Substitutions in a minibinder directed at a DUF2917 domain-containing protein

The target, a DUF2917 domain-containing protein from Geobacteraceae, was represented by this sequence: MEIGLDNGAVLGIDGRGQGFVLRCLAGCLWVTRGDGRDYFIKAGKTMEFGRSDSVVVEAWGEARVLFVTPVGKEREGIVAPAWHLVSTP

The starting design was a minibinder of 89 residues: MSELERLIREEIRKEYERAERIINSFSSPKMRLDAARHGARRAHMVLTIKFGASREEVARLINEYLKENGYNYKVSKEGYIEGPPFKAQ

Predicted starting complex, target first:
């Protein structure tokens, strides 16, 4: 599943006790999670998140993000993480 | 004082108003807290970059804003929320 983000758009992601993987297809994704650290995912890069993670993603520039199914989860049916896009004018 | 400090204070206000809009878009307490952490870190980062100001000075000005506006927490010199409470009001 691919989501387009305008510059400064914010995406909230709750893994709901499952891991998830983000791939940046375009732009740059600034990601924060509850550990108090900054993570940057540039175009062509991925980052994997664990079962207890929820994250807030902000697009730097116009960006495109892809949710990638973690290995070993395909058989149990597709459970996409809960996500919420916030438009910020 | 300085014109620079006045401009930074105005930008802090704008960043926290934006952060509050994003926080209020989430219903989950976990996502609201994650959004608050993201917004605080964003404010500190944007202000240090935009104005070329020291991390410590920006944090000091942010903490003045937080106190003036009824927040029950402060930020570290790097802009991370210290302590558990969300805005009390």
């Amino acid at each position: 599943m691919e989501i387009g983000l305008d510059n400064g758009a914010v995406l909230g992601i709750d893994g709901r006790g499952q891991g998830f993987v983000l791939r940046c297809l375009a732009g740059c994704l600034w990601v924060t999670r509850g550990d108090g650290r900054d993570y940057f995912i540039k175009a062509g890069k991925t980052m994997e998140f664990g079962r207890s993670d929820s994250v807030v993603v902000e697009a730097w520039g116009e960006a495109r993000v892809l949710f990638v199914t973690p290995v070993g989860k395909e058989r149990e049916g597709i459970v996409a993480p809960a996500w919420h896009l916030v438009s910020t004018p | 004082m300085s014109e620079l400090e006045r401009l930074i204070r105005e930008e802090i206000r704008k960043e926290y108003e934006r952060a509050e809009r994003i926080i209020n878009s989430f219903s989950s307490p976990k996502m609201r807290l994650d959004a608050a952490r993201h917004g605080a870190r964003r404010a500190h980062m944007v202000l240090t970059i935009k104005f070329g100001a020291s991390r410590e000075e920006v944090a000091r000005l942010i903490n003045e804003y937080l106190k003036e506006n009824g927040y029950n927490y402060k930020v570290s010199k790097e802009g991370y929320i210290e302590g558990p409470p969300f805005k009390a009001q």

The site lay across several strands of the target and their neighbouring loops. It offered nonpolar and aromatic surface at Val10, Gly12, Trp30, Val56, Trp60, His84 and Val86, interspersed with polar groups at Thr32, Asp38, Ser54 and Glu58. The binder approached it with its first two helices, the loop between them and a later loop bearing Tyr80. Each mutant was made from the best design so far and compared with it. All structures and binding effects described here came from calculation, and none from experiment.

(1) F26H was predicted to bind far worse. Phe26, in the loop after the binder's first helix, had rested against Gly12, His84 and Val86 of the target. With histidine there, the complex could not be modelled with confidence, so no new contacts could be assigned. Glycine has no side chain and leaves a flat patch that a phenyl ring can cover, and the smaller, more polar imidazole was probably a poor substitute on such a surface. Phe26 was retained.

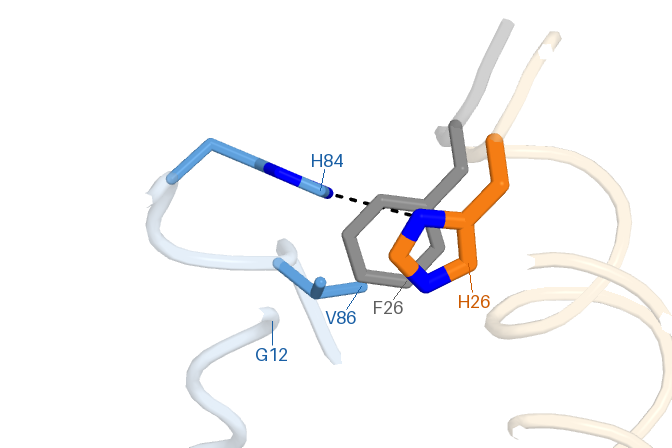
The F26H substitution, with the old side chain in gray, the new one in orange and target residues Gly12, His84 and Val86 in blue. Throughout, dashed lines are the polar contacts of just the one model drawn; the discussion ignores those that don't recur across predictions.

(2) R42H underperformed in silico. Arg42, on the binder's second helix, had lain against the target's Trp30 and Glu58 and formed a salt bridge with the latter. Histidine still touched both residues, but the salt bridge became a hydrogen bond. Since histidine is shorter than arginine and mostly uncharged at neutral pH, the result suggested that the positive charge beside Glu58 mattered, and the substitution was discarded.

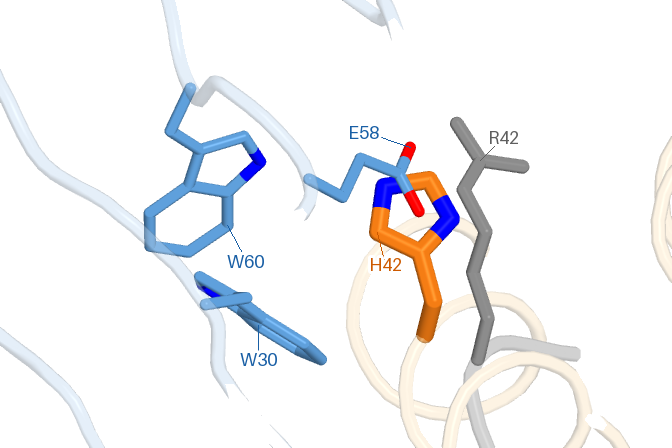
Position 42 in the R42H mutant, shown with the target's Trp30, Glu58 and Trp60.

(3) With H38Y, the modelled interaction got stronger. His38, on the second helix, had contacted the target's Trp30, Thr32 and Val56 and made hydrogen bonds to Thr32 and Glu58. Tyrosine gave up the bond to Thr32 but kept one to Glu58, and it extended the packing to Val10 and to Glu58 itself. Elsewhere, the binder's Arg18 lost a hydrogen bond to the backbone of the target's Gly8. The larger ring apparently covered enough additional nonpolar surface to outweigh these losses, while its hydroxyl suited the nearby carboxylate. This mutant became the best design so far.

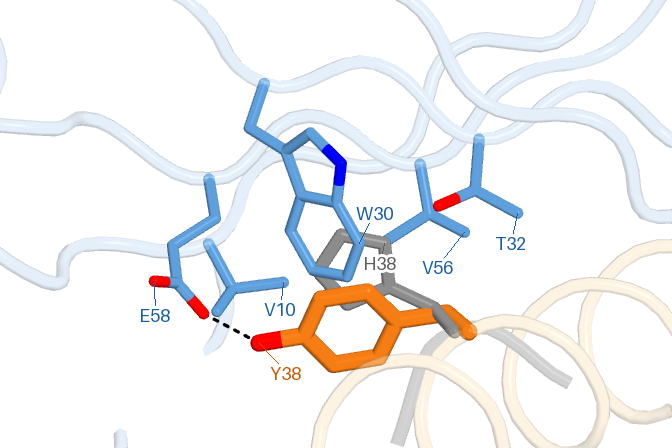
The H38Y substitution among target residues Val10, Trp30, Thr32, Val56 and Glu58.

(4) The predicted effect of R18K was negative. In the design carrying Tyr38, Arg18 of the first helix only grazed the target's Gly8, Val10 and Glu58, and lysine made no persistent contact at all. Charge was conserved, so the difference may have come from arginine's longer reach and broader array of hydrogen-bond donors, although such faint contacts explained the decline only in part. Arginine stayed in place.

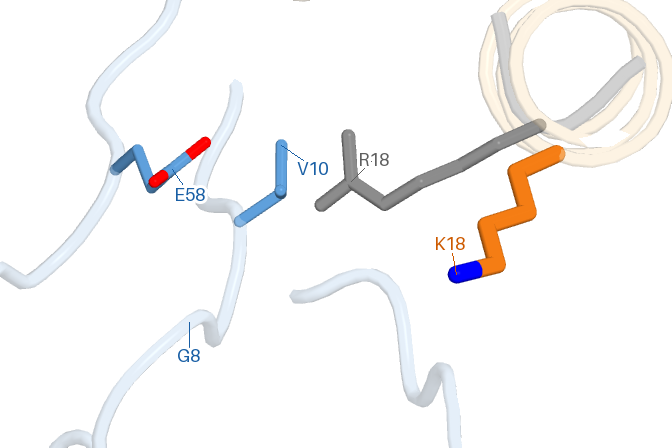
A close view of R18K with Gly8, Val10 and Glu58 of the target.

(5) Y38V was predicted to destabilize the complex severely. The binder's Tyr38 had spanned the target's Val10, Trp30, Thr32, Val56 and Glu58, with a hydrogen bond to the last, whereas the valine mutant yielded no reliable binding geometry. Valine is short, cannot form a side-chain hydrogen bond and is less suited to a helix. Taken with the histidine and tyrosine results, this implied that hydrophobicity alone was insufficient and that the position called for a ring with reach and a polar tip. Tyr38 was kept.

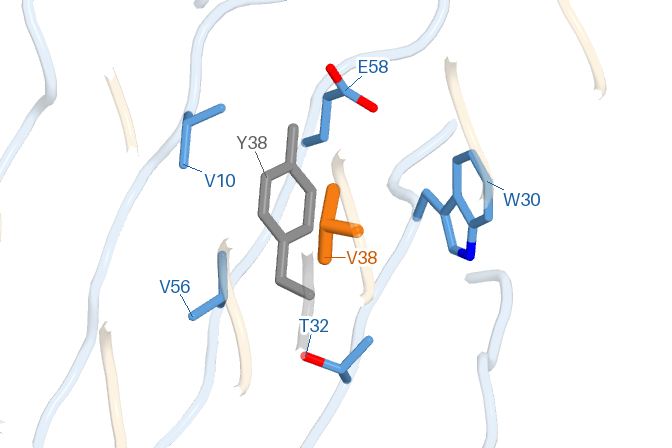
The Y38V substitution beside the target's Val10, Trp30, Thr32, Val56 and Glu58.

(6) I22W underperformed in silico by a wide margin. Ile22, on the first helix, had nestled against Val10 and Val86 of the target, and with tryptophan the placement of the binder became uncertain. A likely reason was that the rigid indole was too large for a space that an aliphatic side chain already filled, though no dependable structure was available to confirm a clash. The mutant was set aside.

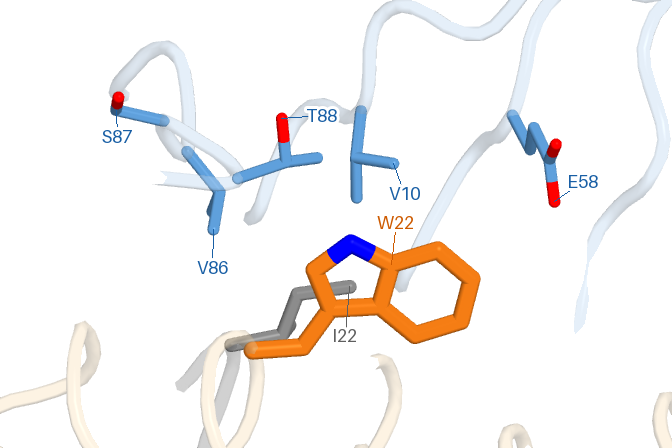
Position 22 in the I22W mutant, with target residues Val10, Glu58, Val86, Ser87 and Thr88.

(7) K30Y was predicted to bind worse. Lys30, near the start of the second helix, had donated a hydrogen bond to the backbone of the target's Ser52. Tyrosine lost that bond and merely brushed Ser54. The binder's Asp34 gained a hydrogen bond to the backbone of the target's Gly34, but this evidently did not compensate. A flexible amine seemed better matched than an aromatic ring to this polar edge of the site, near the target's Asp14 and Asp53, and Lys30 was retained.

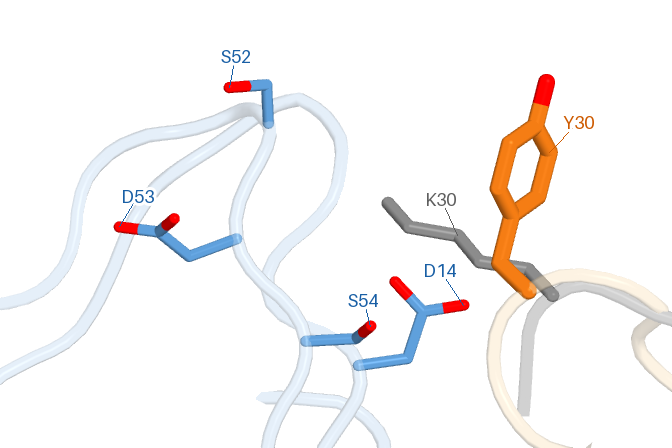
The K30Y substitution, shown with Asp14, Ser52, Asp53 and Ser54 of the target.

(8) R37K left predicted binding essentially unchanged. The binder's Arg37, on the second helix, had formed a hydrogen bond to the backbone of the target's Gly34, and lysine made the same bond. The binder's Ser25 also came into contact with the target's Val86, without discernible benefit. Either long, basic side chain appeared able to serve this loop equally well, and the best design so far remained as it was.

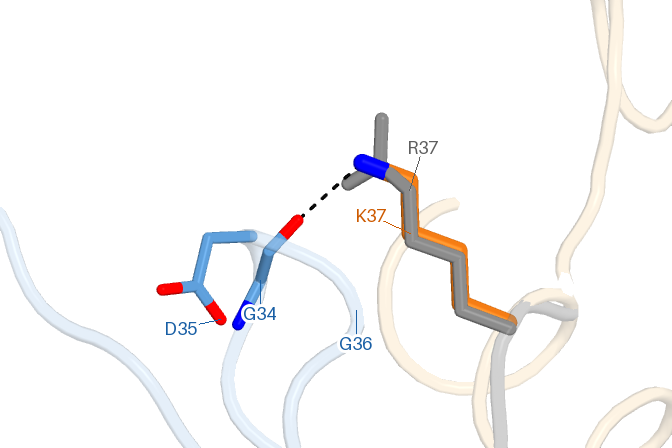
The R37K substitution next to the target's Gly34, Asp35 and Gly36.

(9) The predicted effect of M31L was neutral. Met31, on the second helix, had covered the target's Gly12. Leucine did so too and also touched Ser54. The two side chains are nonpolar and similar in volume, which probably explained why they were interchangeable over this flat patch. The added contact brought no evident advantage, and the substitution was not carried forward.

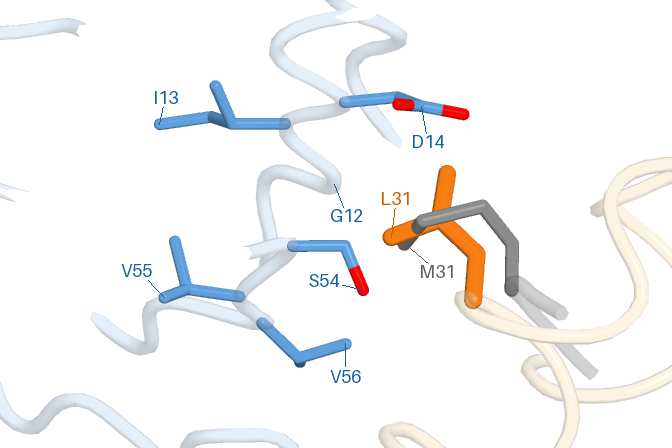
A close view of M31L with target residues Gly12, Ile13, Asp14, Ser54, Val55 and Val56.

(10) I22L performed about as well in silico as the best design so far. Leucine preserved the contacts of isoleucine with the target's Val10 and Val86, although the binder's nearby Phe26 lost touch with Val86. In contrast to tryptophan, leucine changed the branching without changing the volume, suggesting that size and nonpolar character counted for more here than exact shape. Ile22 was left in place.

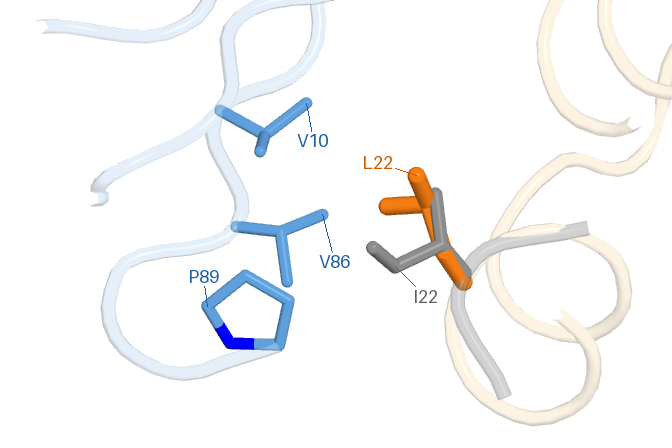
The I22L substitution beside Val10, Val86 and Pro89 of the target.

(11) R37D was predicted to stabilize the complex. The hydrogen bond from the binder's Arg37 to the backbone of the target's Gly34 disappeared, and aspartate made only marginal contact with that glycine. Elsewhere, the binder's Tyr80 gained packing against the target's own Arg37 and a hydrogen bond to its backbone, while the binder's Tyr38 lost contact with the target's Thr32. The benefit therefore seemed indirect: replacing a long, basic side chain may have let the target loop settle against Tyr80, which would also fit the neutral result with lysine. The negative charge might have complemented the arginines of that loop, but no salt bridge was seen and the loop also held aspartates. The mutant, now H38Y+R37D relative to the start, became the best design so far.

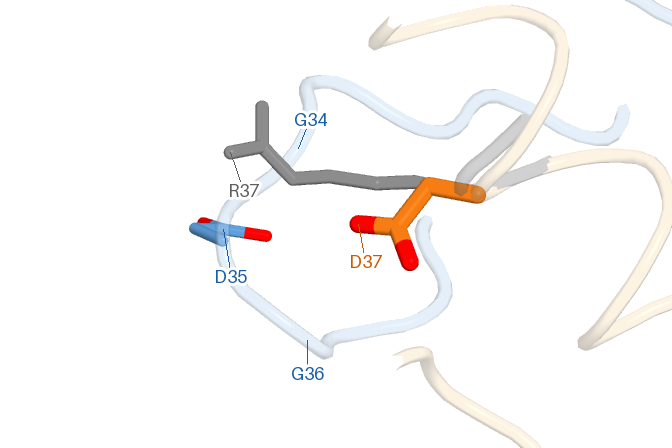
Binder position 37 in the R37D mutant, with the target's Gly34, Asp35 and Gly36.

(12) With R42N, the modelled interaction got much weaker. Asparagine still touched the target's Trp30 but could not maintain the salt bridge that Arg42 had made with Glu58. The binder's Arg18, which bridged to Glu58 in the best design so far, lost that interaction as well. Glu58 was thus deprived of its positively charged partners, a plausible reason why this short, neutral residue cost more than histidine, which had at least kept a hydrogen bond. Arg42 was retained.

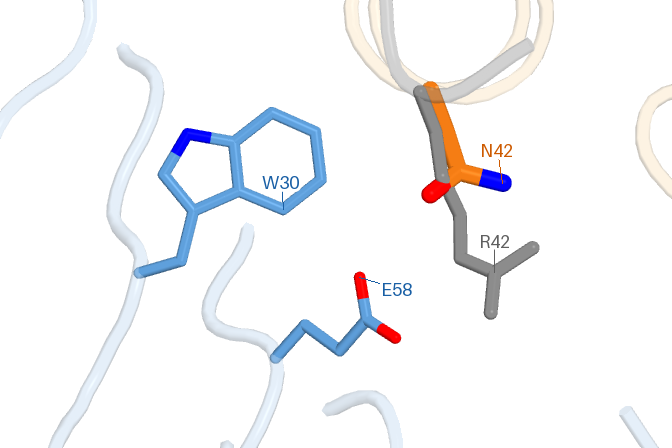
The R42N substitution, shown with target residues Trp30 and Glu58.

(13) Y65F made no appreciable difference to predicted binding. Position 65 lay on the binder's third helix, and neither tyrosine nor phenylalanine engaged the target in any lasting way. Removing a hydroxyl away from the interface, while keeping the ring, would be expected to have little effect. The substitution was not adopted.

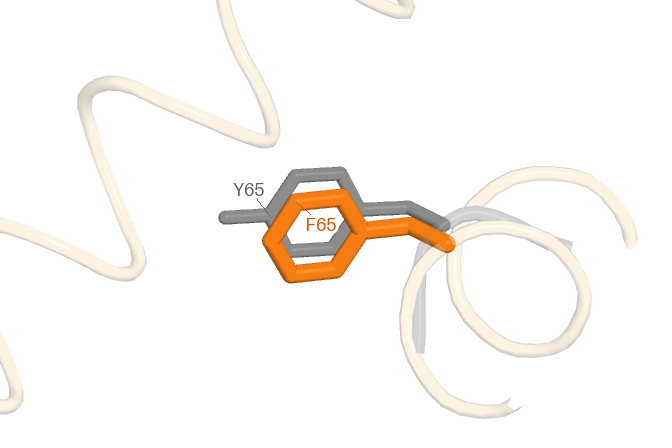
A close view of Y65F, with no target residue near enough to be drawn.

(14) For K30S, the predicted effect was negative. In the best design so far, the binder's Lys30 lay against the target's Ser54 and formed a hydrogen bond with it. Serine barely reached Asp14 and Ser54 and made no such bond. Together with the tyrosine mutant, this indicated that a hydroxyl, whether on a small or a large side chain, did not replace the long, positively charged lysine, which was kept.

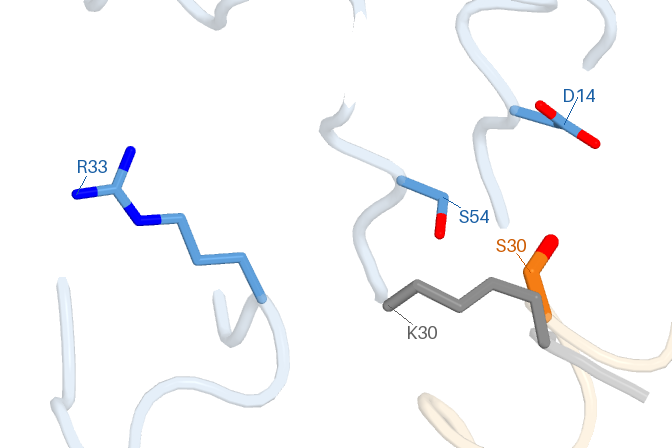
The K30S substitution near Asp14, Arg33 and Ser54 of the target.

(15) I22Q was predicted to bind far worse. The binder's Ile22 had adjoined the target's Val10 and Val86, and with glutamine no trustworthy arrangement of the complex emerged. Glutamine is not much different in size, but its amide would have found no hydrogen-bonding partner in the valine side chains. Polarity was therefore the probable fault here, as bulk had been for tryptophan, and the mutant was rejected.

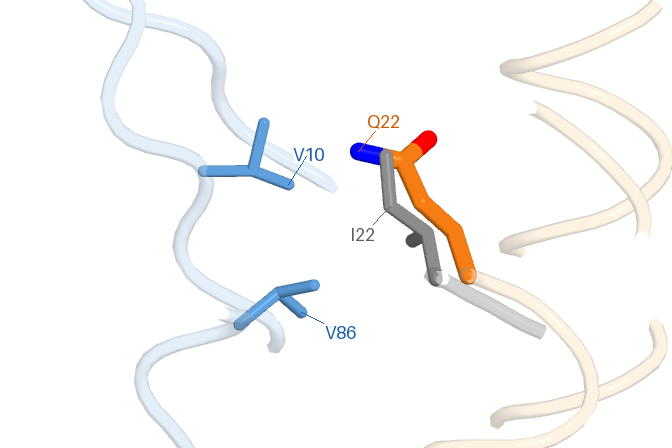
Position 22 in the I22Q mutant, with the target's Val10 and Val86.

(16) R18I underperformed in silico. The binder's Arg18 had formed a salt bridge with the target's Glu58, whereas the shorter, uncharged isoleucine made no sustained contact. Because lysine had also fared worse, the position appeared to depend on the reach and geometry of the guanidinium group and not simply on charge. Arg18 remained.

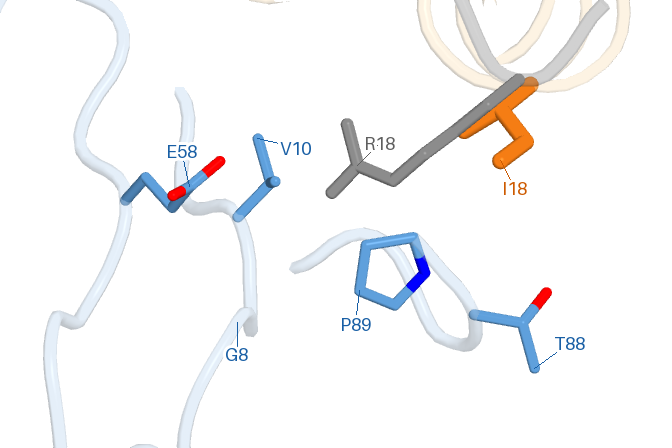
The R18I substitution with target residues Gly8, Val10, Glu58, Thr88 and Pro89.

(17) S76N was predicted neither to stabilize nor to destabilize the complex. Ser76 sat in a binder loop without consistent contact with the target, and asparagine was equally uninvolved. An exchange of small polar residues outside the interface presumably gave the target nothing to distinguish, and it was not carried forward.

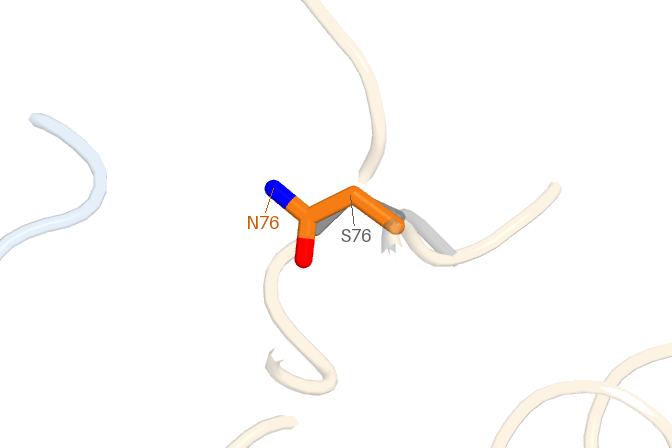
A close view of S76N, where no target residue lies close enough to be shown.

The best design overall was H38Y+R37D, which had a confidently modelled interface and was predicted to bind far better than the starting design. Its sequence was: MSELERLIREEIRKEYERAERIINSFSSPKMRLDAADYGARRAHMVLTIKFGASREEVARLINEYLKENGYNYKVSKEGYIEGPPFKAQ

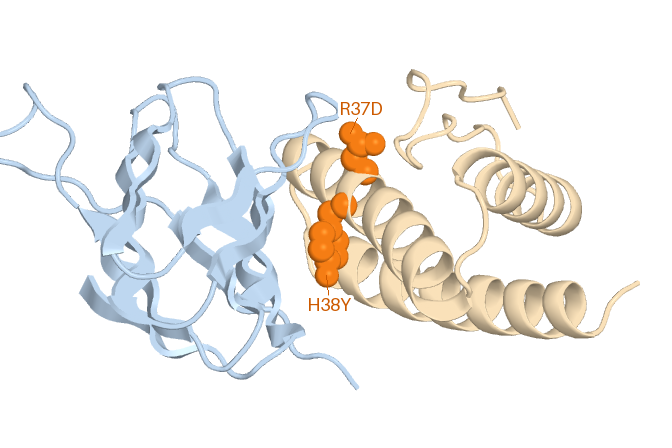
The whole final complex, with the target in pale blue, the binder in pale orange and the side chains that differ from the start as orange spheres.

In sum, the predictions favored a binder that covered the nonpolar face of the target's strands while supplying partners for Glu58. At binder position 38 they preferred tyrosine, which spanned the target's Val10, Trp30 and Val56 and hydrogen-bonded to Glu58, and at positions 18 and 42 they preferred arginines able to reach that same glutamate. Position 22 called for isoleucine or leucine against the target's Val10 and Val86, and position 26 for phenylalanine over Gly12, His84 and Val86, with methionine or leucine alongside at position 31. At the polar margins, lysine was favored at position 30 near the target's Ser54, and aspartate over a basic residue at position 37, possibly because it let the binder's Tyr80 meet the target loop. The binder's Ser25, Asp34, Arg41, Met45 and Tyr80 also contributed contacts but were never varied, while conservative changes at positions 65 and 76 had no evident effect. The changes to avoid, by these predictions, were polar residues at positions 22 and 26, excess bulk at 22, a small side chain at 38, and replacement of the long, charged side chains at 18, 30 and 42.